The target was a DUF6922 domain-containing protein from unclassified Syntrophaceae.

Target sequence: METEMPAKASTRKESIPARLRPFFWDVEFRRLKLDRDRDLIIRRLLDRGDWEAVQWLRTRFSDRDLKNWLVDRRGAGLSPPKLRFWELVLGLPEQDVNDWLRSKTRQVWDQRAFR

Starting nanobody, numbered sequentially along the chain: QVQLVESGGGLVQAGDSLRLSCAASGRTSSAKLSGWFRQALGKEREFVAVILSDGVPLYYTDSVKGRFTISRDNAKNTVYLQMNSLKPEDTAVYYCARYVKVPRLNIDKEESYNYWGQGTQVTVSS

The predicted pose of the binder on its target:
């Protein structure tokens, strides 16, 4: 009787570098998987990662992937300064980002995020 | 046309502080990002720090985090780099740069910046 499927072997390509643990304080870091937890990892590192964390992220996802990810979510989860930064880096349409930052729903959440 | 002029470099001892300035000469630039790079003898120019045009510091290279602070004086159109707890490894020519417009910006790559200053030497003796 098979009581446990073999754990899928984690490769270095799929593993999250241990130095990134401080950015994931609210989850069990050892259980993070890049393919399953993709949205959390992208959002957290684009918003709160240091430059080395961002460089690692950009080795795993193309700038087109990150642009599409942000556009699909209208920049949700990034602080206003970071969204402006990624607008420049990824070539997001400036007017779209202006519209995202003016949303009433977003403005409420942005105020709470700075408490 | 914008010209950038760095100042404030010099010879200091390890542990000292120094403040670099980067002033736009002539007309106000419409640059969206300003940054500092440095180049040690025999090495390629490396990214140090970047700031948005209206004042939020965005990123620092890991080796200077907690010691260096980038800032901007809007009235003078001047960007600063406050360098505390200097180490001999910080010895380099420091360049300021401004981003106005390029495809596919990489903030840590010199080809992403349109305007550069002449550089100012910082030497930290042990």
């Amino acid at each position: 009787m098979e009581t446990e499927m073999p754990a899928k072997a984690s490769t270095r390509k799929e593993s999250i570098p241990a130095r990134l643990r401080p950015f994931f304080w609210d989850v069990e870091f050892r259980r993070l998987k890049l393919d399953r937890d993709r949205d959390l990892i992208i959002r957290r590192l684009l918003d709160r990662g240091d430059w080395e964390a961002v460089q690692w992220l950009r080795t795993r996802f193309s700038d087109r992937d990150l642009k599409n990810w942000l556009v699909d979510r209208r920049g949700a989860g990034l602080s206003p300064p970071k969204l402006r930064f990624w607008e420049l880096v990824l070539g997001l349409p400036e007017q779209d980002v202006n519209d995202w930052l003016r949303s009433k729903t977003r403005q409420v959440w942005d105020q709470r995020a700075f408490r | 046309q914008v010209q950038l002029v760095e100042s404030g470099g010099g010879l200091v001892q390890a542990g000292d502080s120094l403040r670099l300035s980067c002033a736009a000469s002539g007309r106000t630039s419409s640059a969206k990002l300003s940054g500092w790079f440095r180049q040690a003898l025999g090495k390629e120019r490396e990214f140090v720090a970047v700031i948005l045009s209206d004042g939020v510091p965005l990123y620092y290279t890991d080796s200077v985090k907690g010691r260096f602070t980038i800032s901007r004086d809007n009235a003078k159109n001047t960007v600063y780099l406050q360098m505390n707890s200097l180490k001999p490894e910080d010895t380099a020519v420091y360049y300021c740069a401004r981003y106005v417009k390029v495809p596919r910006l990489n903030i840590d790559k010199e080809e992403s910046y349109n305007y550069w200053g002449q550089g100012t030497q910082v030497t930290v003796s042990s």

All structures and outcomes here were computed, and none was tested by experiment.

The first candidate changed the binder's Leu58 to Ala, Leu105 to Ala and Ile107 to Val, and was dropped as a weaker predicted binder. All three mutations trimmed hydrophobic side chains in CDR2 or CDR3. Neither it nor the starting template docked convincingly, so no particular contact could be blamed.

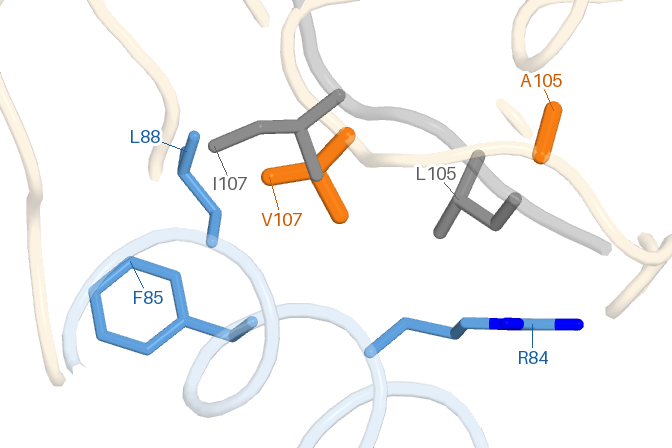
Ile107 to Val and Leu105 to Ala near target Arg84, Phe85 and Leu88, with the old binder laid onto the new pose (old side chains gray, new ones orange, target residues blue). The close-ups each come from a single predicted structure, whose polar contacts are dashed; the discussion ignores those that don't recur across predictions.

With Asp54 to Asn in CDR2, the binder was expected to attach about as firmly as before. The mutation removed a negative charge while keeping the shape, but the binding mode remained uncertain and the template stayed.

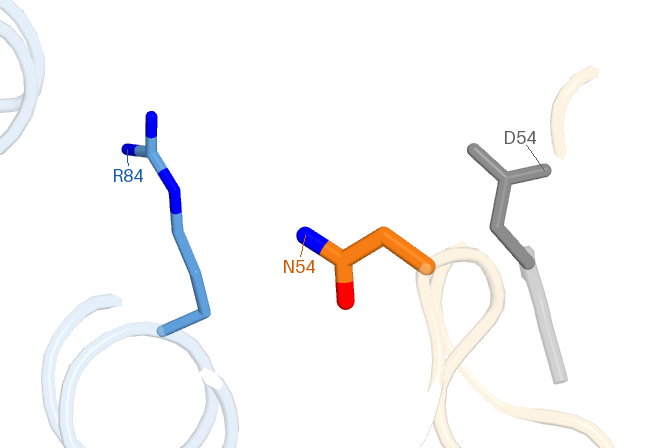
Asp54 to Asn, with target Arg84.

Leu52 to Glu, Val56 to Ile and Tyr59 to Arg together amounted to a predicted setback. They put charges in place of an aliphatic and an aromatic side chain in CDR2, but there was no reliable model of the complex to show which mutation mattered.

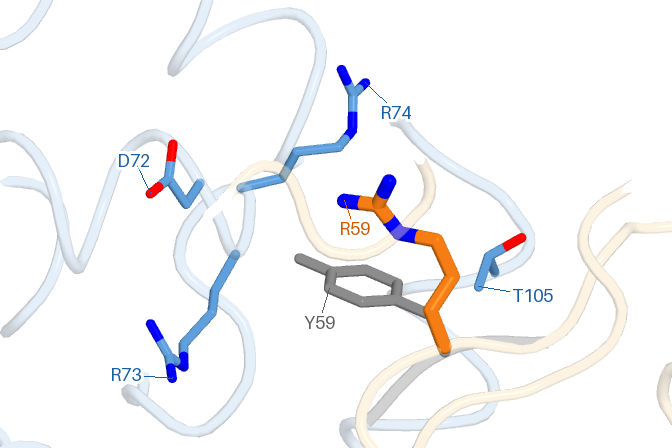
Tyr59 to Arg near target Asp72, Arg73 and Arg74, with the old binder laid onto the new pose.

The Tyr59 to Phe variant brought neither gain nor loss in predicted binding, and was not adopted. Its model did place the binder's ring against target Asp50, Trp51, Val54 and Phe85, a largely hydrophobic patch. The tyrosine hydroxyl seemed to matter little.

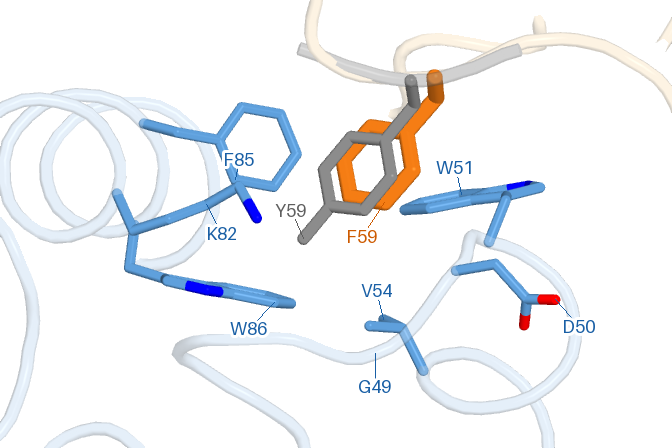
Tyr59 to Phe among target Asp50, Trp51, Val54 and Phe85.

Carrying Leu33 to Val, Tyr59 to His, Leu105 to Lys and Asp108 to Glu, the binder was predicted to hold less firmly. The set reduced hydrophobic surface in all three CDRs, though with both dockings uncertain that was only a possible cause.

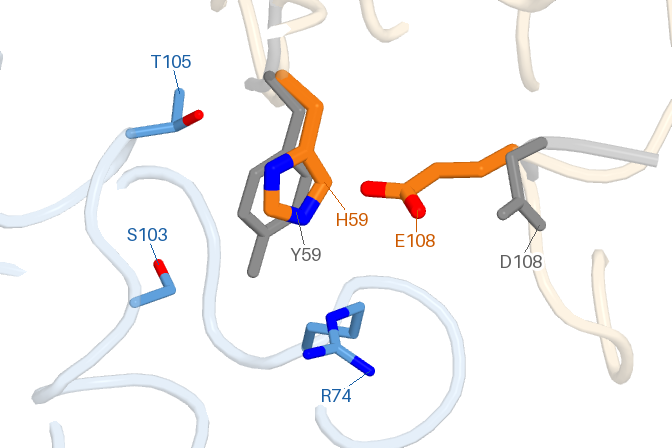
Tyr59 to His and Asp108 to Glu near target Arg74, Ser103 and Thr105, with the old binder laid onto the new pose.

For Tyr59 to Leu alone, the computed result was a step backward, again without a dependable pose. Since Phe had been tolerated, I inferred that this position needed a broad, flat ring and that hydrophobicity was not enough.

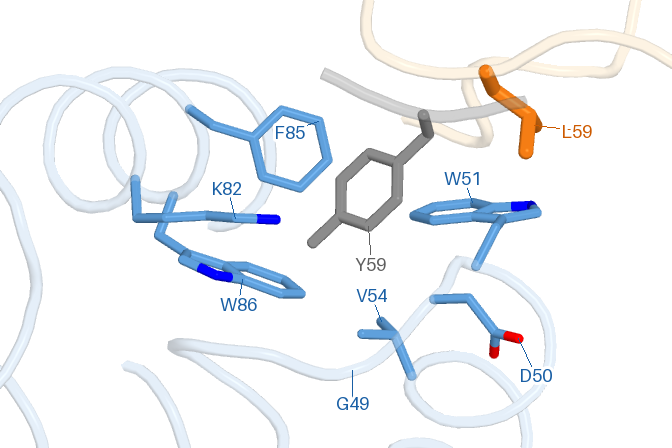
Tyr59 to Leu beside target Trp51, Val54 and Phe85.

The candidate combining Val56 to Tyr, Pro103 to Lys, Arg104 to Lys and Glu111 to Ser was predicted to bind far better, and became the template. It had a well-defined interface, with the binder's Tyr56 against target Pro81 and its Lys104 along target Leu90 and Gly91. Aromatic rings sit well on proline, and lysine's methylenes can cover a leucine. Lys103 and Ser111 made no lasting contact, although losing the proline may have let CDR3 rearrange. No mutation could be credited individually.

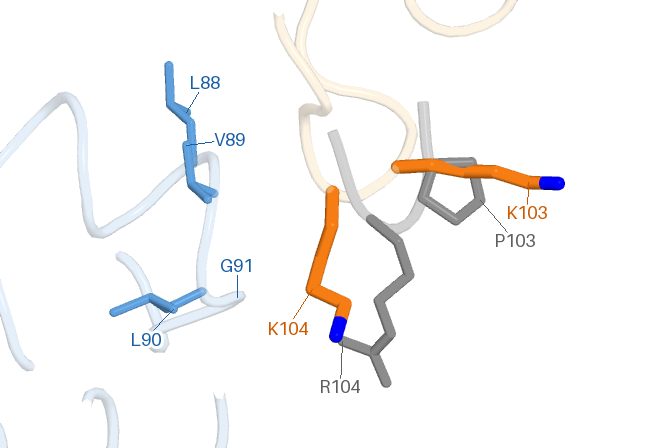
Arg104 to Lys and Pro103 to Lys near target Leu88, Val89, Leu90 and Gly91, with the old binder laid onto the new pose.

With Tyr56 to Glu, Tyr99 to Phe, Lys104 to Met and Glu110 to Ser, the modelled grip weakened. Glu56 still reached target Pro81, but Phe99 gave up target Leu88 and Met104 left target Leu90 and Gly91. Position 110 made no steady contact either way. The binder's Leu33 shifted from target Phe85 to Leu88, its Leu105 also lost Phe85, and its Lys101 lost a salt bridge to target Glu87. Thinner packing along this helix probably contributed.

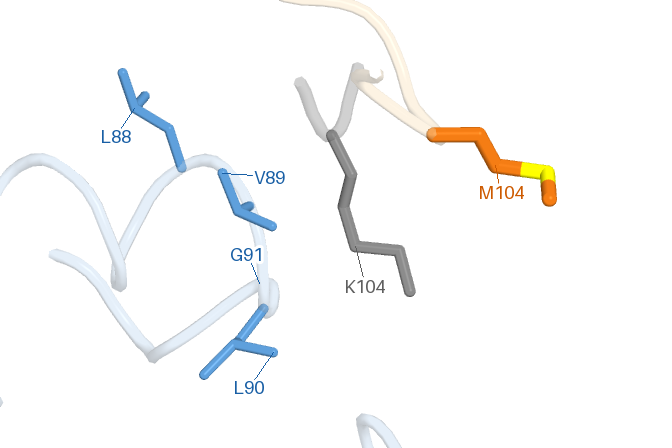
Lys104 to Met beside target Leu88, Val89, Leu90 and Gly91.

Lys32 to Asn, in CDR1, was a large predicted setback. The binder's lysine had lain against target Leu88, whereas asparagine found no stable partner. The likely reason was that a short, polar side chain could not supply the same nonpolar reach, although the lost charge may also have counted.

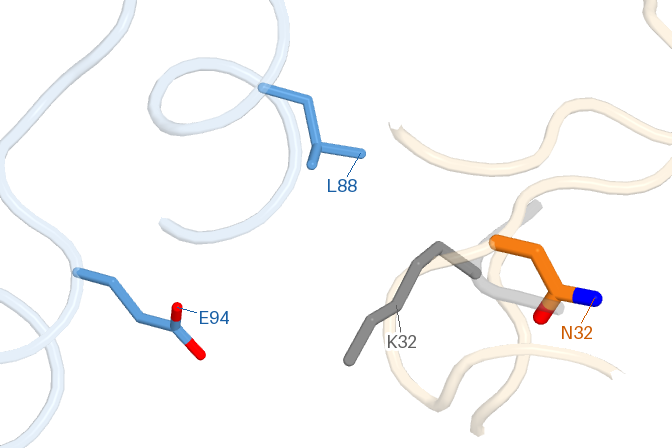
Lys32 to Asn, with target Leu88 and Glu94.

The variant with Tyr56 to Phe, Tyr99 to Ile and Lys101 to Thr was discarded, its predicted binding far worse. In the template, Tyr56 had covered target Pro81, Tyr99 and Lys101 had both met target Leu88, and Lys101 had paired with target Glu87. The candidate no longer docked reliably, perhaps because the shorter, branched CDR3 residues fitted poorly around Leu88.

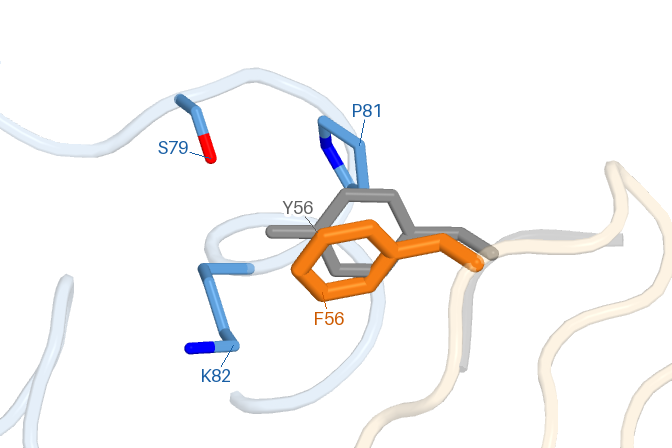
Tyr56 to Phe near target Ser79, Pro81 and Lys82, with the variant laid onto the earlier design's pose.

Given Tyr56 to Gln, Tyr59 to Leu, Lys101 to Gln and Leu105 to Phe, the binder was expected to attach far less firmly. Its pose again became uncertain. The template's Tyr59 had occupied the patch formed by target Asp50, Trp51, Val54 and Phe85. Its Leu105 had packed against target Phe85, Leu88 and Val89, with a main-chain hydrogen bond to Leu88. Leu59 had already been unfavorable alone, but any of the other mutations could have added to the loss.

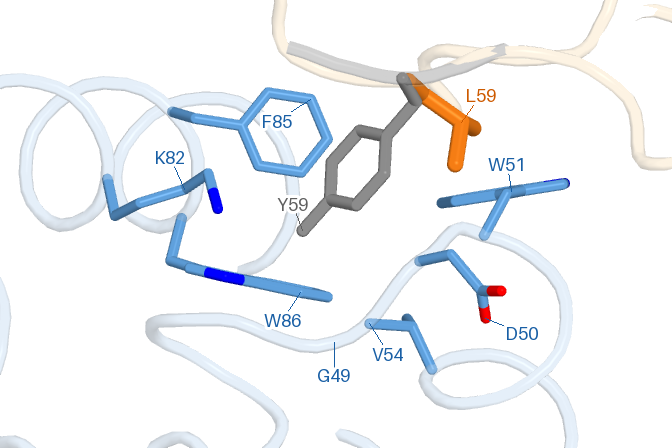
Tyr59 to Leu among target Asp50, Trp51, Val54 and Phe85, with the variant laid onto the earlier design's pose.

The computed verdict on Leu58 to Phe, Tyr99 to His, Leu105 to Ile and Asp108 to Ala was a large loss. Phe58 did not keep the leucine's hold on target Lys82 and Phe85, and His99 left target Leu88. Ile105 retained only its packing on Leu88 and lost the backbone hydrogen bond, possibly because branching near the main chain altered the loop. The binder's Leu52 moved from target Pro81 to Phe85, and its Lys101 let go of target Glu87 and Leu88. New contacts from Ala108 to target Trp51, Leu33 to target Leu88 and Lys104 to target Asp63 evidently did not compensate.

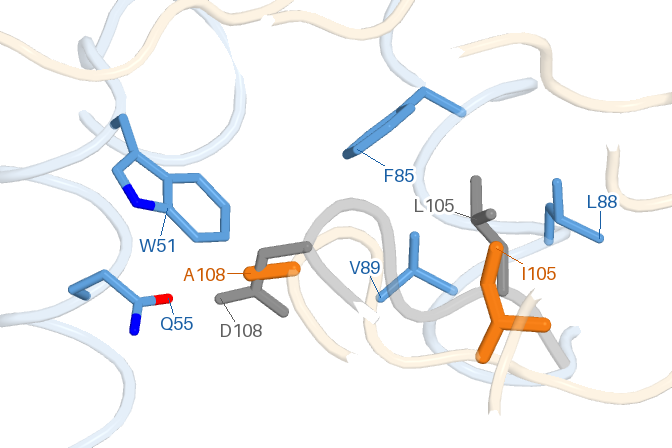
Leu105 to Ile and Asp108 to Ala, with target Trp51, Gln55, Phe85, Leu88 and Val89.

The candidate bearing Tyr59 to Phe, Lys101 to Asn, Lys104 to Phe and Asp108 to Asn was set aside as a poorer predicted binder. Phe59 and Phe104 kept their predecessors' contacts, and Asn108 settled against target Trp51, which the aspartate had only grazed. Asn101, however, lost the salt bridge to target Glu87 and scarcely reached target Leu88. The binder's Leu33 and Leu105 also came away from target Phe85, so the cost may have been spread along the helix.

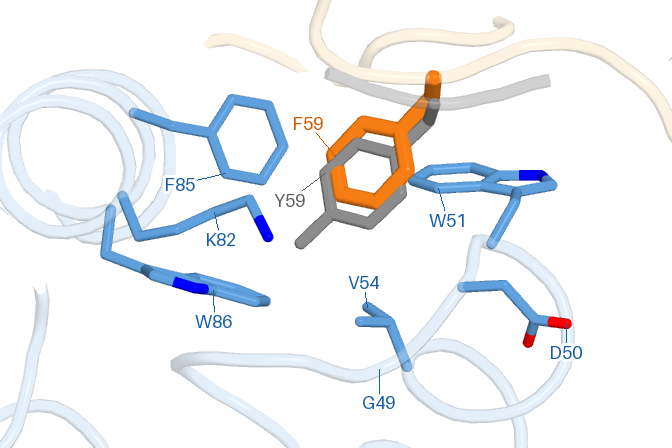
Tyr59 to Phe against target Asp50, Trp51, Val54 and Phe85.

With Ser29 to Val, Val102 to Ala and Glu110 to Thr, the binder was predicted to hold more firmly, and this became the template. None of these CDR1 and CDR3 positions touched the target consistently, before or after. Indeed, the binder's Lys101 lost target Glu87 and Leu88, and its Leu105 lost target Phe85. The contacts did not explain the gain, but they showed that the Lys101 salt bridge was dispensable here, making it a doubtful explanation for the earlier losses.

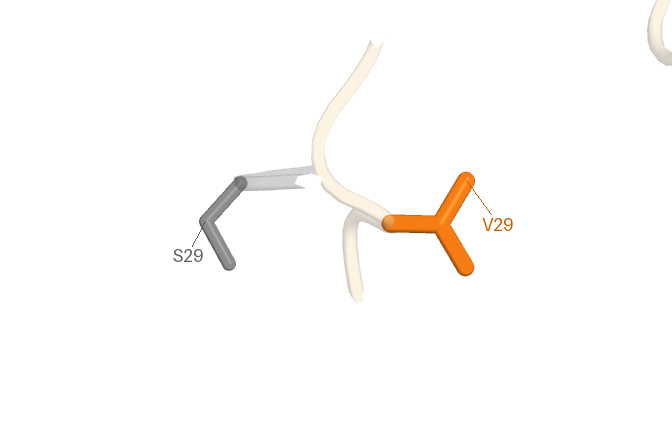
Ser29 to Val, with the old binder laid onto the new pose and no target residue close enough to draw.

Leu33 to Thr, Leu58 to Trp, Tyr99 to Ile and Asp108 to Val added up to a severe predicted setback. No trustworthy pose remained. The template's Leu33 and Leu58 had both touched target Phe85, and its Tyr99 had met target Leu88, while Asp108 had only brushed target Trp51 and Gln55. A smaller, polar residue and a much bulkier one may together have spoiled the fit around Phe85.

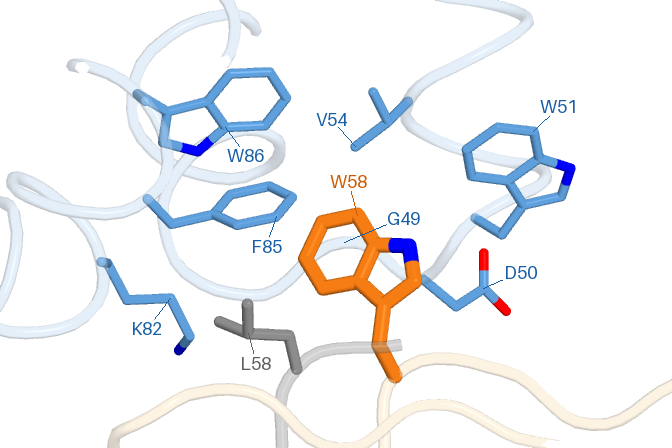
Leu58 to Trp near target Trp51, Lys82, Phe85 and Trp86.

The Tyr56 to Trp variant was predicted to bind worse and was dropped. The indole stayed on target Pro81 and also reached target Phe114. The binder's Leu58 gained Pro81 as well, and its Asp108 formed a hydrogen bond to target Trp51. These added contacts did not account for the decline, and a larger ring was evidently no advantage.

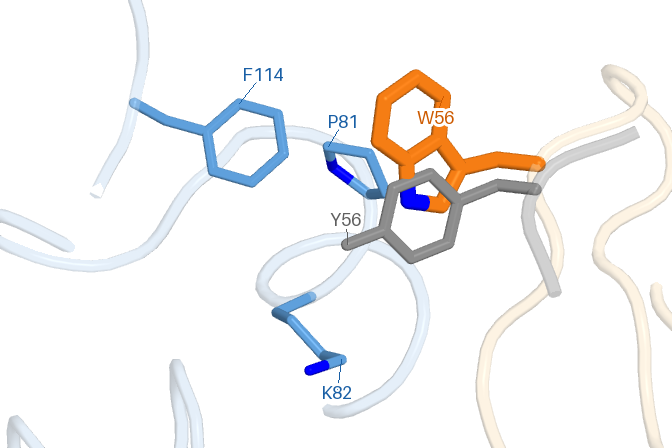
Tyr56 to Trp, with target Pro81, Lys82 and Phe114.

Carrying Ser53 to Gly, the binder was expected to attach more firmly, and the mutation joined the template. Neither residue made a steady contact with the target, so the effect was presumably indirect. Glycine allows backbone angles that are costly for serine, which may have helped CDR2 present its neighboring Leu52 and Tyr56 to target Pro81.

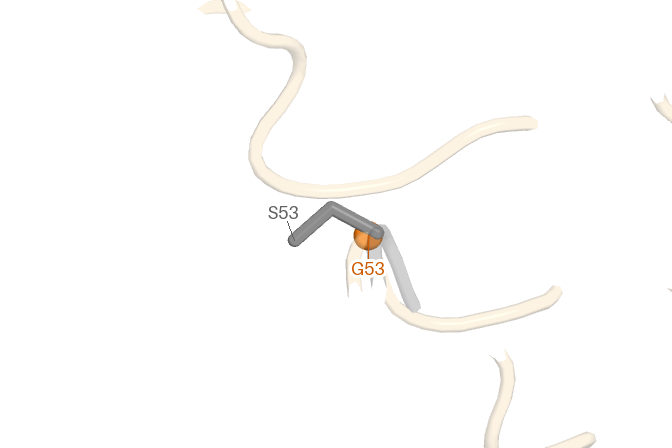
Ser53 to Gly, with no target residue close enough to draw.

For Tyr56 to Arg, Tyr99 to Leu, Lys104 to Gly and Leu105 to Phe, the prediction was a steep decline. Arg56 remained on target Pro81, but Leu99 lost target Leu88 and Gly104 lost target Leu90. Phe105 still packed against target Leu88 and Val89, while the main-chain hydrogen bond to Leu88 passed from binder residue 105 to 104. That suggested CDR3 had slipped along the helix.

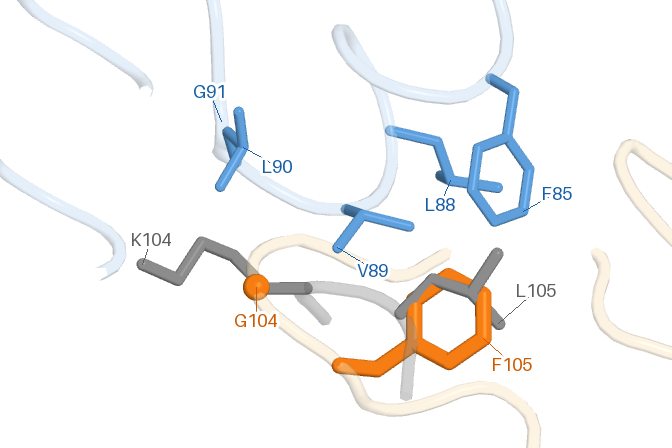
Leu105 to Phe and Lys104 to Gly beside target Phe85, Leu88, Val89, Leu90 and Gly91.

The best design overall was therefore the template containing Gly53, with a confidently modelled interface and far better predicted binding than the start. It carried Ser29 to Val, Ser53 to Gly, Val56 to Tyr, Val102 to Ala, Pro103 to Lys, Arg104 to Lys, Glu110 to Thr and Glu111 to Ser.

Final sequence: QVQLVESGGGLVQAGDSLRLSCAASGRTVSAKLSGWFRQALGKEREFVAVILGDGYPLYYTDSVKGRFTISRDNAKNTVYLQMNSLKPEDTAVYYCARYVKAKKLNIDKTSSYNYWGQGTQVTVSS

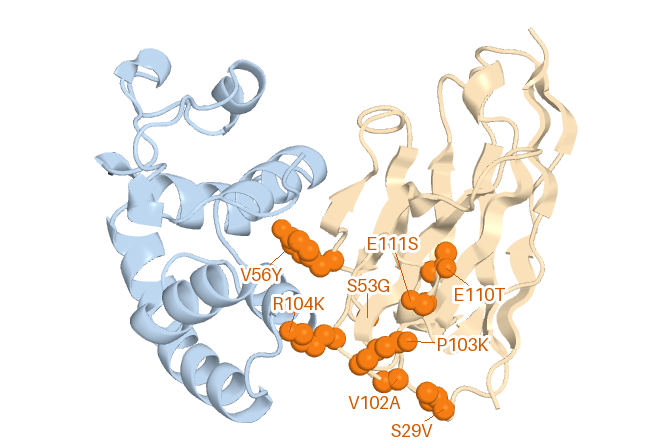
The whole final complex, with the target pale blue, the binder pale orange and side chains that differ from the start as orange spheres.

The predictions favored a binder that covered the target's largely hydrophobic helical surface from Pro81 to Leu90, together with the patch around Trp51. Target Phe85 was central, surrounded by the binder's Leu33, Leu58, Tyr59 and Ile107. Position 59 wanted a ring, Tyr or Phe, which also met target Asp50, Trp51 and Val54, while Ile107 and framework Phe47 added to the packing on Trp51. Target Pro81 was covered by the binder's Leu52 and Tyr56, where Tyr did better than Trp.

Target Leu88 was best served by a long Lys at binder position 32, Tyr at 99 and Leu at 105, which also touched target Val89 and hydrogen-bonded to the Leu88 backbone. The binder's Lys104 covered target Leu90, and Gly was preferred to Ser at binder position 53. Charge pairing looked less decisive: framework Lys65 formed a salt bridge with target Asp50 but lay near target Arg19, and framework Asp62 was tolerated close to target Asp50 and Glu52.

The clearest things to avoid, each isolated by a single mutation, were Asn at binder position 32, Trp at 56 and Leu at 59. Every candidate that replaced Leu33, Leu58, Tyr99 or Leu105 also fared worse, though always alongside other mutations. On the whole, the predictions favored preserving this close-fitting core and adjusting the loop residues around it over adding bulk for extra contacts.